Student: Which surface does this 69-residue minibinder cover? Its target is a Clostridium polymerase beta nucleotidyltransferase domain-containing protein.

Target: MKLADEKKQIMSKLKSEEVNNLLERYGISSMLTFGSFNNDDFTQESDIDIAVIGIEKIPLDRILDLELFLERTLGKEIDVIDLRSRELTIFLKINVLNEGKIIYSNDNNIILEKYKEEVDIIYRENENFFWFRRRDVLS

Starting binder: SEEEMEQDIAETKSYVRDFIENRELTDEQRAELQSKLQEAKQLFDERTDFRRLMELLVELMAMVFRIKN

This is the structural model for those sequences.
Amino acid sequence: MKLADEKKQIMSKLKSEEVNNLLERYGISSMLTFGSFNNDDFTQESDIDIAVIGIEKIPLDRILDLELFLERTLGKEIDVIDLRSRELTIFLKINVLNEGKIIYSNDNNIILEKYKEEVDIIYRENENFFWFRRRDVLS
Amino acid sequence: SEEEMEQDIAETKSYVRDFIENRELTDEQRAELQSKLQEAKQLFDERTDFRRLMELLVELMAMVFRIKN
């Protein structure tokens, strides 16, 4: 199977009714692909990187169950991250928000957009804080 | 908080260093990752350009996830 056809088949499966129903049951309002799947660097050996978000942090057992279900369905290694996880650095969060392609939403991305604003606020607060401290030292 | 940001910076630098050390990379990929990581380390140590530091760390994460198997 050609690589482009494989990516198209994977995307079709990710957008299936069966996957959509599982996302709904797990409290996921938006799902994104990111990493190499979204660009020309994707190979047949590549993992598929997926980010999810809901109104609140998704229980880890649901994340792991979703990973297993998608791995079984797609026959590829799947990494699922919850954007609300405290284990994610802000730099990974920003990368996903910049590079991610939205492939599912049940709320017109309202929760995702609110989350983007929250991350932007954190970024700006830290930029201003470091900037002012450095300026004081130099004077 | 400033402490949380510094921890995120440290964790990101460590993650990228480990990625460079443990993955098969082309000479070009290795050189670009190493150069950007060294610049980020210098900017953090000198505390001279926070905006550039943040941009570099986001770029490094983007590069890592484009390369990652």
């Amino acid at each position: 199977m050609k690589l482009a056809d494989e990516k198209k088949q994977i995307m079709s499966k990710l957008k299936s009714e069966e996957v959509n129903n599982l996302l709904e049951r797990y409290g996921i309002s938006s799902m994104l692909t990111f990493g190499s799947f979204n660009n020309d660097d994707f190979t047949q050996e590549s993992d598929i990187d997926i980010a999810v978000i809901g109104i609140e942090k998704i229980p880890l057992d649901r994340i792991l169950d979703l990973e297993l279900f998608l791995e079984r369905t797609l026959g590829k290694e799947i990494d699922v991250i919850d954007l609300r996880s405290r284990e994610l650095t802000i730099f990974l969060k920003i990368n996903v928000l910049n590079e991610g392609k939205i492939i599912y939403s049940n709320d017109n991305n309202i929760i995702l957009e609110k989350y983007k604003e929250e991350v932007d606020i954190i970024y700006r607060e830290n930029e201003n804080f470091f900037w002012f401290r450095r300026r004081d030292v130099l004077s | 908080s400033e402490e949380e940001m510094e921890q995120d910076i440290a964790e990101t630098k460590s993650y990228v260093r480990d990625f460079i050390e443990n993955r098969e990379l082309t000479d070009e990929q290795r050189a670009e990752l190493q150069s950007k990581l060294q610049e980020a380390k210098q900017l953090f140590d000198e505390r001279t350009d926070f905006r550039r530091l943040m941009e570099l760390l986001v770029e490094l994460m983007a590069m890592v996830f484009r390369i990652k198997n």

Tutor: Binder helices 1 and 3 cover a hydrophobic patch around the target's F91, flanked by a helix bearing Y123, E127 and F130 and by an acidic cluster, D47, D49 and D79. All structures and binding effects here are computed estimates, not measurements. Each variant is compared with the parent sequence, the best design so far.

Student: Any binding penalty from R51H with F65Y?

Tutor: None; it's a predicted bonus, and both enter the parent sequence. On helix 3, H51 trades arginine's salt bridge with target E127 for hydrogen bonds and packing with both Y123 and E127. Y65 keeps phenylalanine's contacts with target F34, S36, D49 and L92. Neither mutation can be credited alone.

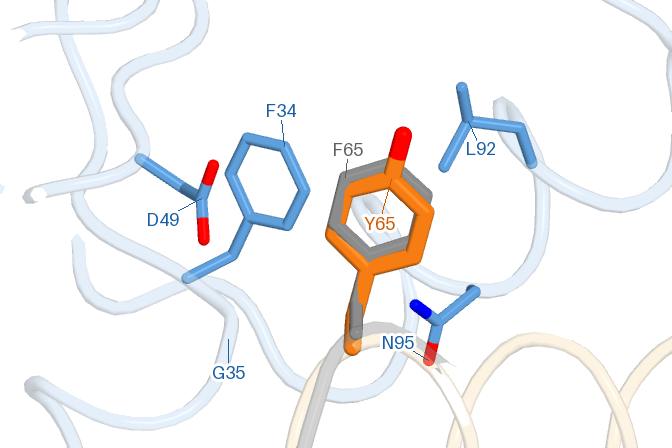
F65Y (old side chain gray, new orange) with target F34, D49 and L92 (blue). These views use one predicted model apiece and draw its polar contacts as dashes; a bond that most other predictions lack is treated as absent in the text.

Student: Does V58T disrupt association with the target?

Tutor: No, predicted association is essentially unaffected, and the parent sequence stays. This helix 3 position still touches target I94 and N95 but loses F91. Threonine's valine-like shape may make its hydroxyl tolerable.

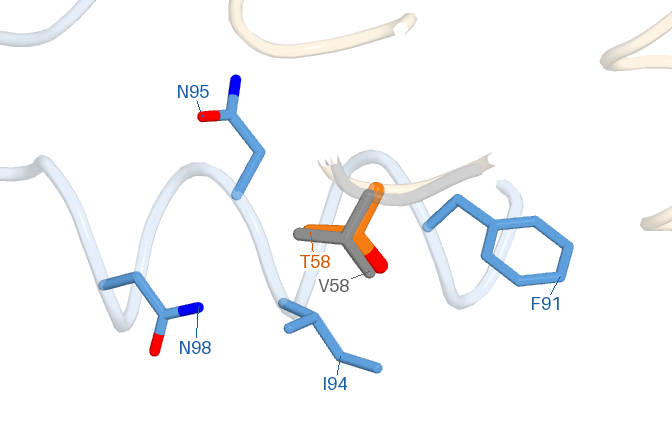
V58T with target F91, I94 and N95.

Student: Do D8T and N69K strengthen or weaken the complex?

Tutor: They weaken it greatly in the prediction. On helix 1, T8 loses target T89 and the hydrogen bond to I90's backbone. The terminal K69 forms salt bridges with the acidic cluster, but the binder shifts and loses its backbone hydrogen bond to target S36. The new charge pairs apparently cannot compensate.

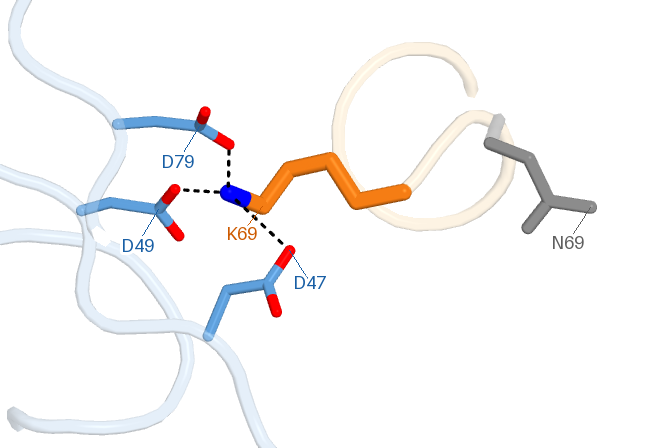
N69K with target D47, D49 and D79, the old binder overlaid on the new pose.

Student: Any penalty from M5T with R47L?

Tutor: Yes, a predicted penalty. On helix 1, T5 hydrogen-bonds to target N126 but leaves I90. The loop residue L47 keeps target F130 and exchanges W131 for R134 and V137. These trades don't clearly explain the decline.

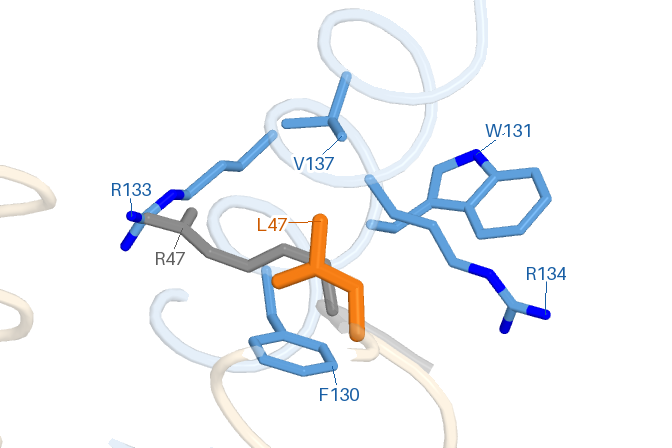
R47L with target F130, W131, R134 and V137.

Student: Do A62L and R66I disrupt association?

Tutor: Yes, severely in the prediction, which cannot place the binder reliably. On helix 3, A62 only grazes target N95 and E99, while R66 forms a salt bridge with E99. Isoleucine cannot supply that charge, and leucine may crowd the interface.

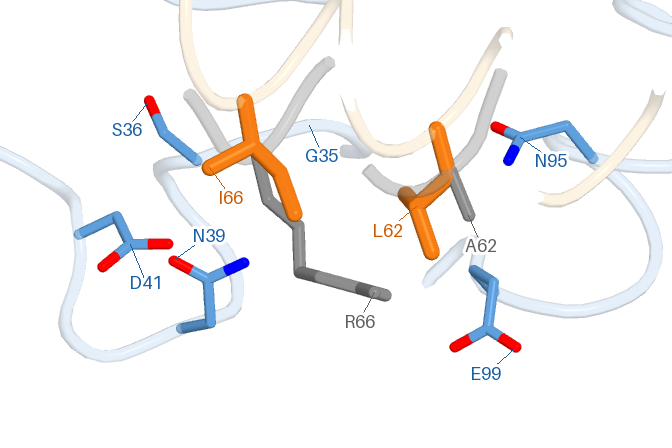
R66I and A62L with target N39, N95 and E99.

Student: Does M5F strengthen or weaken the complex?

Tutor: It strengthens the modelled complex and joins the parent sequence. F5 keeps target N126 and gives up I90. Elsewhere, binder R47 gains target R133 and R134, and binder L53 gains target F130, so the benefit may come indirectly from better seating along that helix.

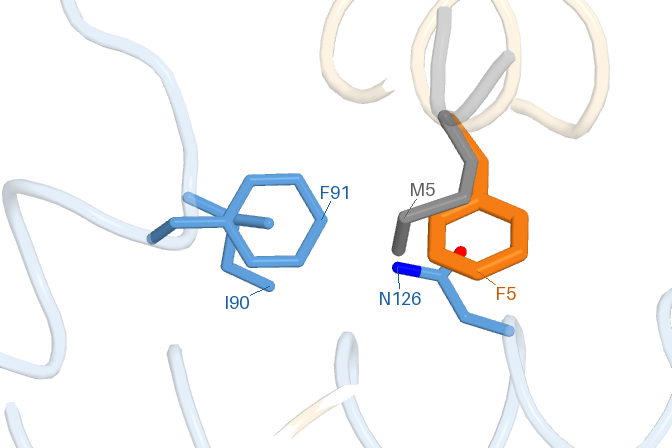
M5F with target I90, F91 and N126.

Student: Any penalty from D8H with I9V?

Tutor: Yes, a large predicted one. Both helix 1 positions retain their contacts, including target F91, although binder E2 loses packing against target R133 and binder N69 its hydrogen bond to target S46. These modest changes leave the size of the drop unexplained.

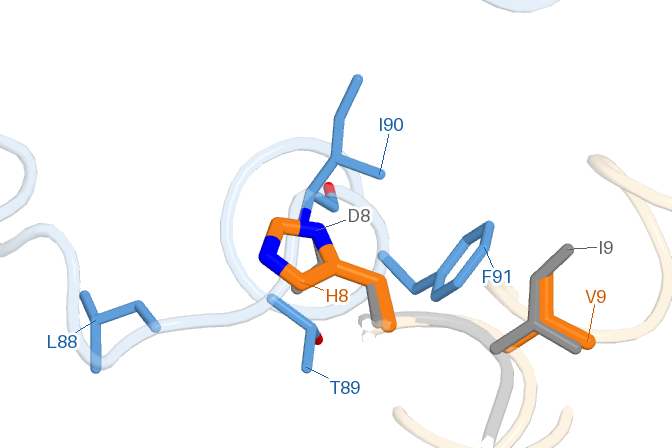
D8H and I9V with target T89, I90 and F91.

Student: Does L57F disrupt association?

Tutor: No, modelled association is about the same, so L57 stays. Either hydrophobic side chain reaches target F91 from helix 3. Small changes elsewhere may cancel: binder M54 gains target I90 while binder D8 loses F91.

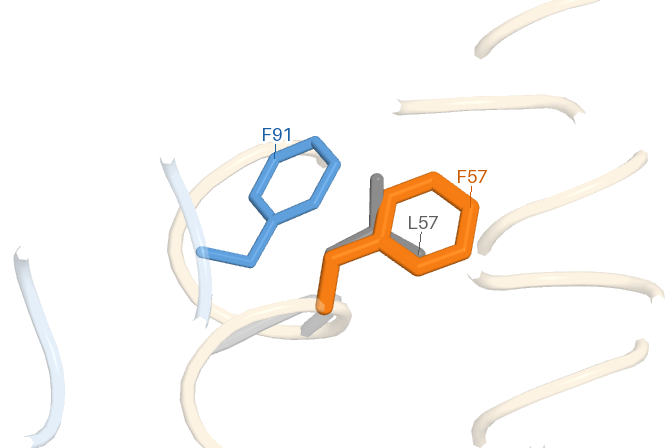
L57F with target F91.

Student: Does M54L strengthen or weaken the complex?

Tutor: It sharply weakens the predicted complex. Leucine still meets target F91 and Y123 from helix 3, but despite gains elsewhere, binder T12 loses F91 and binder R66 its salt bridge to target E99. Perhaps branched leucine seats the helix differently from flexible methionine.

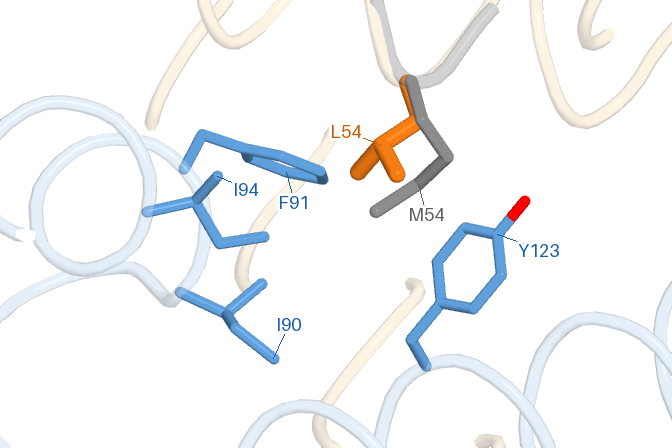
M54L with target F91, I94 and Y123.

Student: Any penalty from V58D?

Tutor: Yes, a heavy one is predicted, with no dependable bound arrangement. Valine lies against target F91, I94 and N95. Since neutral threonine is tolerated, the likely cost is burying a charge on this largely hydrophobic surface.

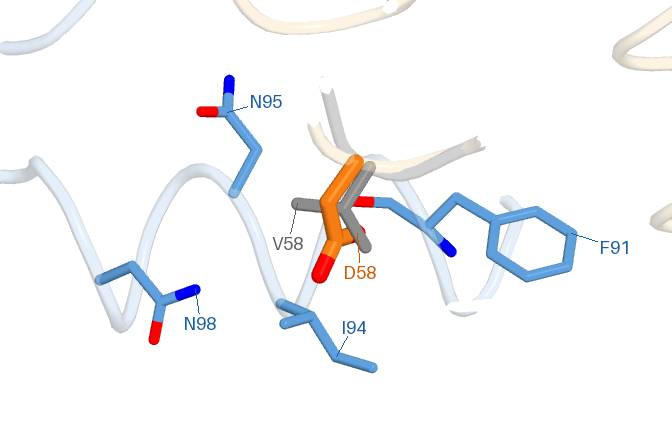
V58D overlaid on the earlier pose, with target F91, I94 and N95.

Student: Does N69Q disrupt association?

Tutor: No, computed association hardly changes, and N69 stays. Glutamine swaps a hydrogen bond with target S46 for packing against E45, while binder K68 gains a salt bridge to target D79. That hydrogen bond seems replaceable.

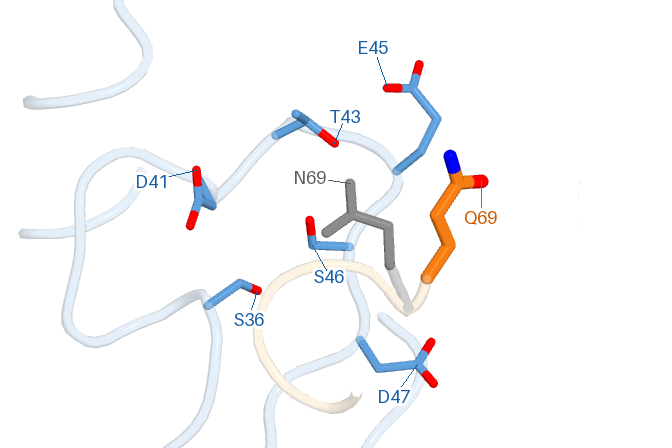
N69Q with target E45, S46 and D47.

Student: Do F50L and Y65N strengthen or weaken the complex?

Tutor: They are predicted to weaken it greatly. On helix 3, L50 keeps target E127 and W131 but loses Y123, N126 and F130. N65 gains a hydrogen bond to target N95 but loses S36, D49 and L92. Smaller side chains probably cannot cover what the rings do.

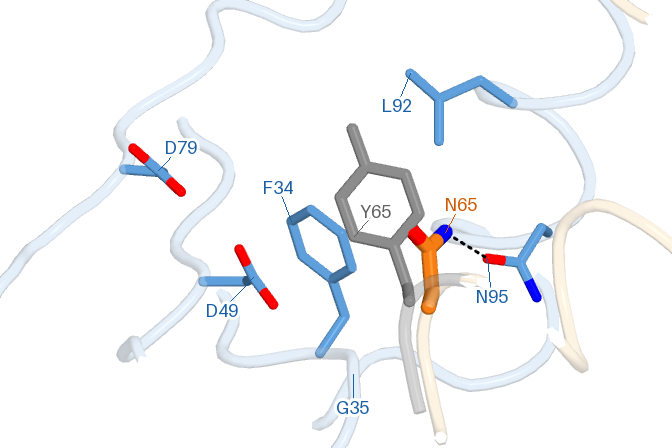
Y65N with target F34, D49, L92 and N95.

Student: Any penalty from H51N with Y65E?

Tutor: Yes, a computed penalty. N51 keeps the hydrogen bond to target Y123 but not E127. E65 puts negative charge beside target D49, and binder K68 loses its salt bridges to target D47 and D49. Repulsion plausibly contributes.

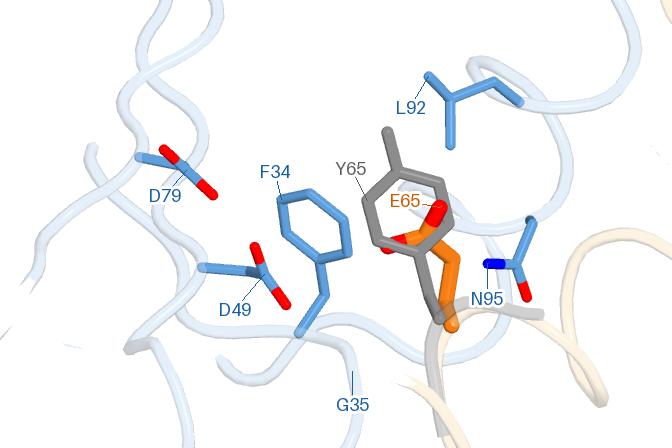
Y65E with target F34, D49 and L92.

Student: Do D8I and M61Y disrupt association?

Tutor: Yes, predicted association suffers badly. I8 loses target T89 and has no polar group to bond with I90's backbone. On helix 3, Y61 keeps target F91 and adds T89, yet binder I9 and T12 both leave F91, suggesting that helix 1 is dislodged.

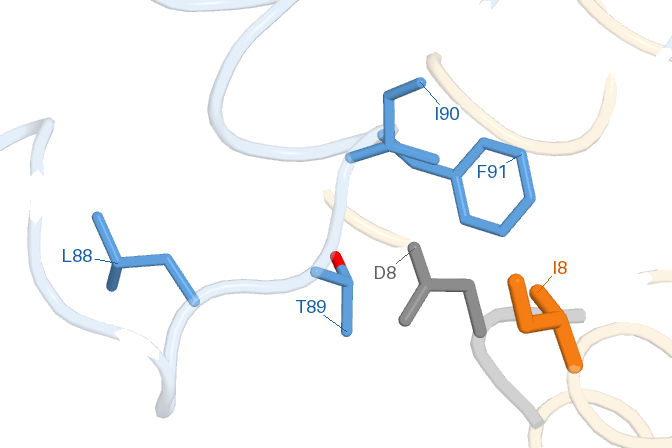
D8I with target T89, I90 and F91.

Student: Do E46W and L53I strengthen or weaken the complex?

Tutor: They greatly weaken the modelled complex. E46, on helix 2, only brushes target R134, and tryptophan finds no lasting partner. On helix 3, I53 loses leucine's contact with target F130, perhaps because it branches closer to the backbone.

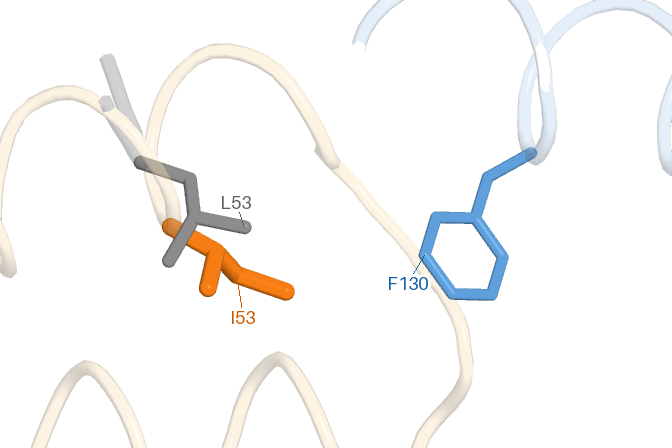
L53I with target F130.

Student: Any penalty from F50M with A62Y?

Tutor: Yes, a large predicted penalty, and the binder's placement becomes uncertain. F50M removes a ring spanning target Y123 to W131, while A62Y adds bulk near target N95 and E99. Either could be responsible.

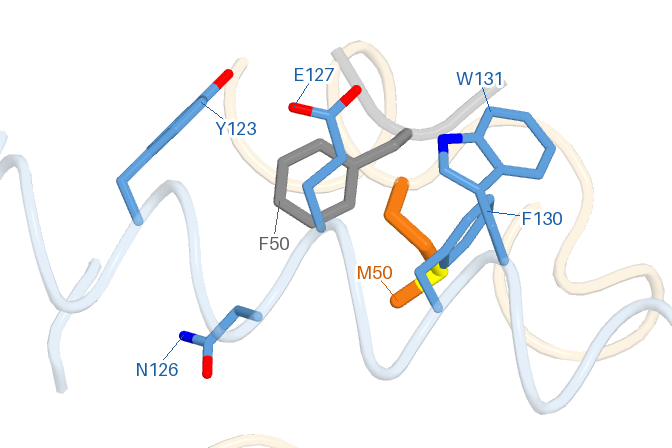
F50M overlaid on the earlier pose, with target Y123, F130 and W131.

Student: Do L53I and A62Y disrupt association?

Tutor: Yes, strongly, according to the prediction. Y62 reaches target I94 and Y123 and hydrogen-bonds to D120, but I53 again loses target F130, and binder F50 loses target W131. Neither mutation appears alone, so their shares are unclear.

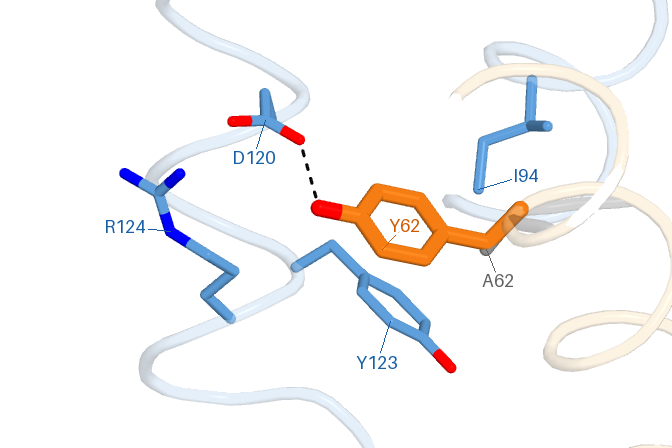
A62Y with target I94, D120 and Y123, the old binder overlaid on the new pose.

Student: Do F5Y and T12Y strengthen or weaken the complex?

Tutor: They weaken the computed complex greatly. Y5 adds target F129 and F130, and Y12 still touches target F91, but binder D8 loses target T89 and its hydrogen bond to I90. The extra bulk may displace helix 1.

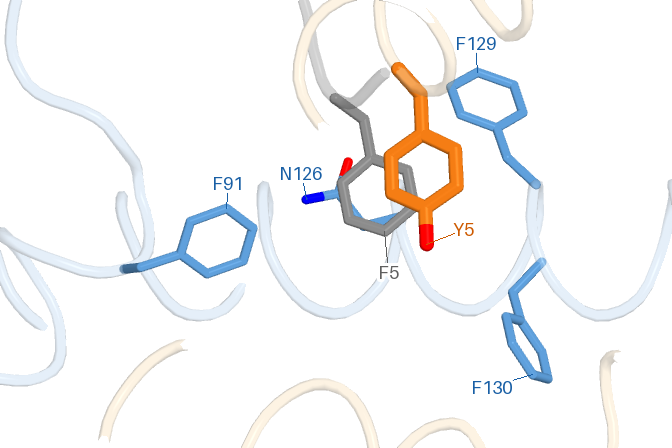
F5Y with target N126, F129 and F130.

Student: Which design comes out best, and what does this target want?

Tutor: The one carrying M5F, R51H and F65Y, predicted to bind far better than the start, with a confidently modelled interface: SEEEFEQDIAETKSYVRDFIENRELTDEQRAELQSKLQEAKQLFDERTDFHRLMELLVELMAMVYRIKN

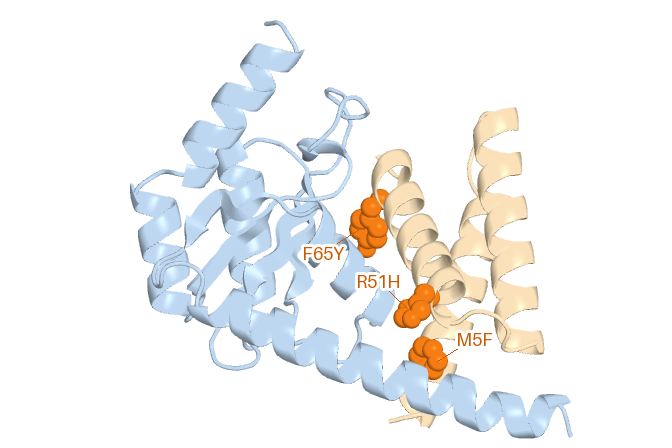
The final complex, target pale blue and binder pale orange, with changed side chains as orange spheres.

The predictions favor surrounding target F91 with binder I9, T12, M54, L57, V58 and M61, a mostly hydrophobic set. Position 54 prefers methionine to leucine, whereas 57 accepts phenylalanine and 58 threonine. Binder D8 adds a hydrogen bond to the neighboring target backbone.

Along the target helix bearing Y123 and F130, they favor binder phenylalanines at 5 and 50, a hydrogen-bonding H51 and leucine at 53, though only F5's benefit is isolated. Toward the binder's C-terminus, they favor an aromatic residue at 65, with positive R66 and K68 facing target acids.

They disfavor aspartate at binder position 58 and, less certainly because the mutations come paired, an acid at 65, replacing D8, or extra bulk at 12, 61 and 62. New contacts appear to help little when they cost the established ones.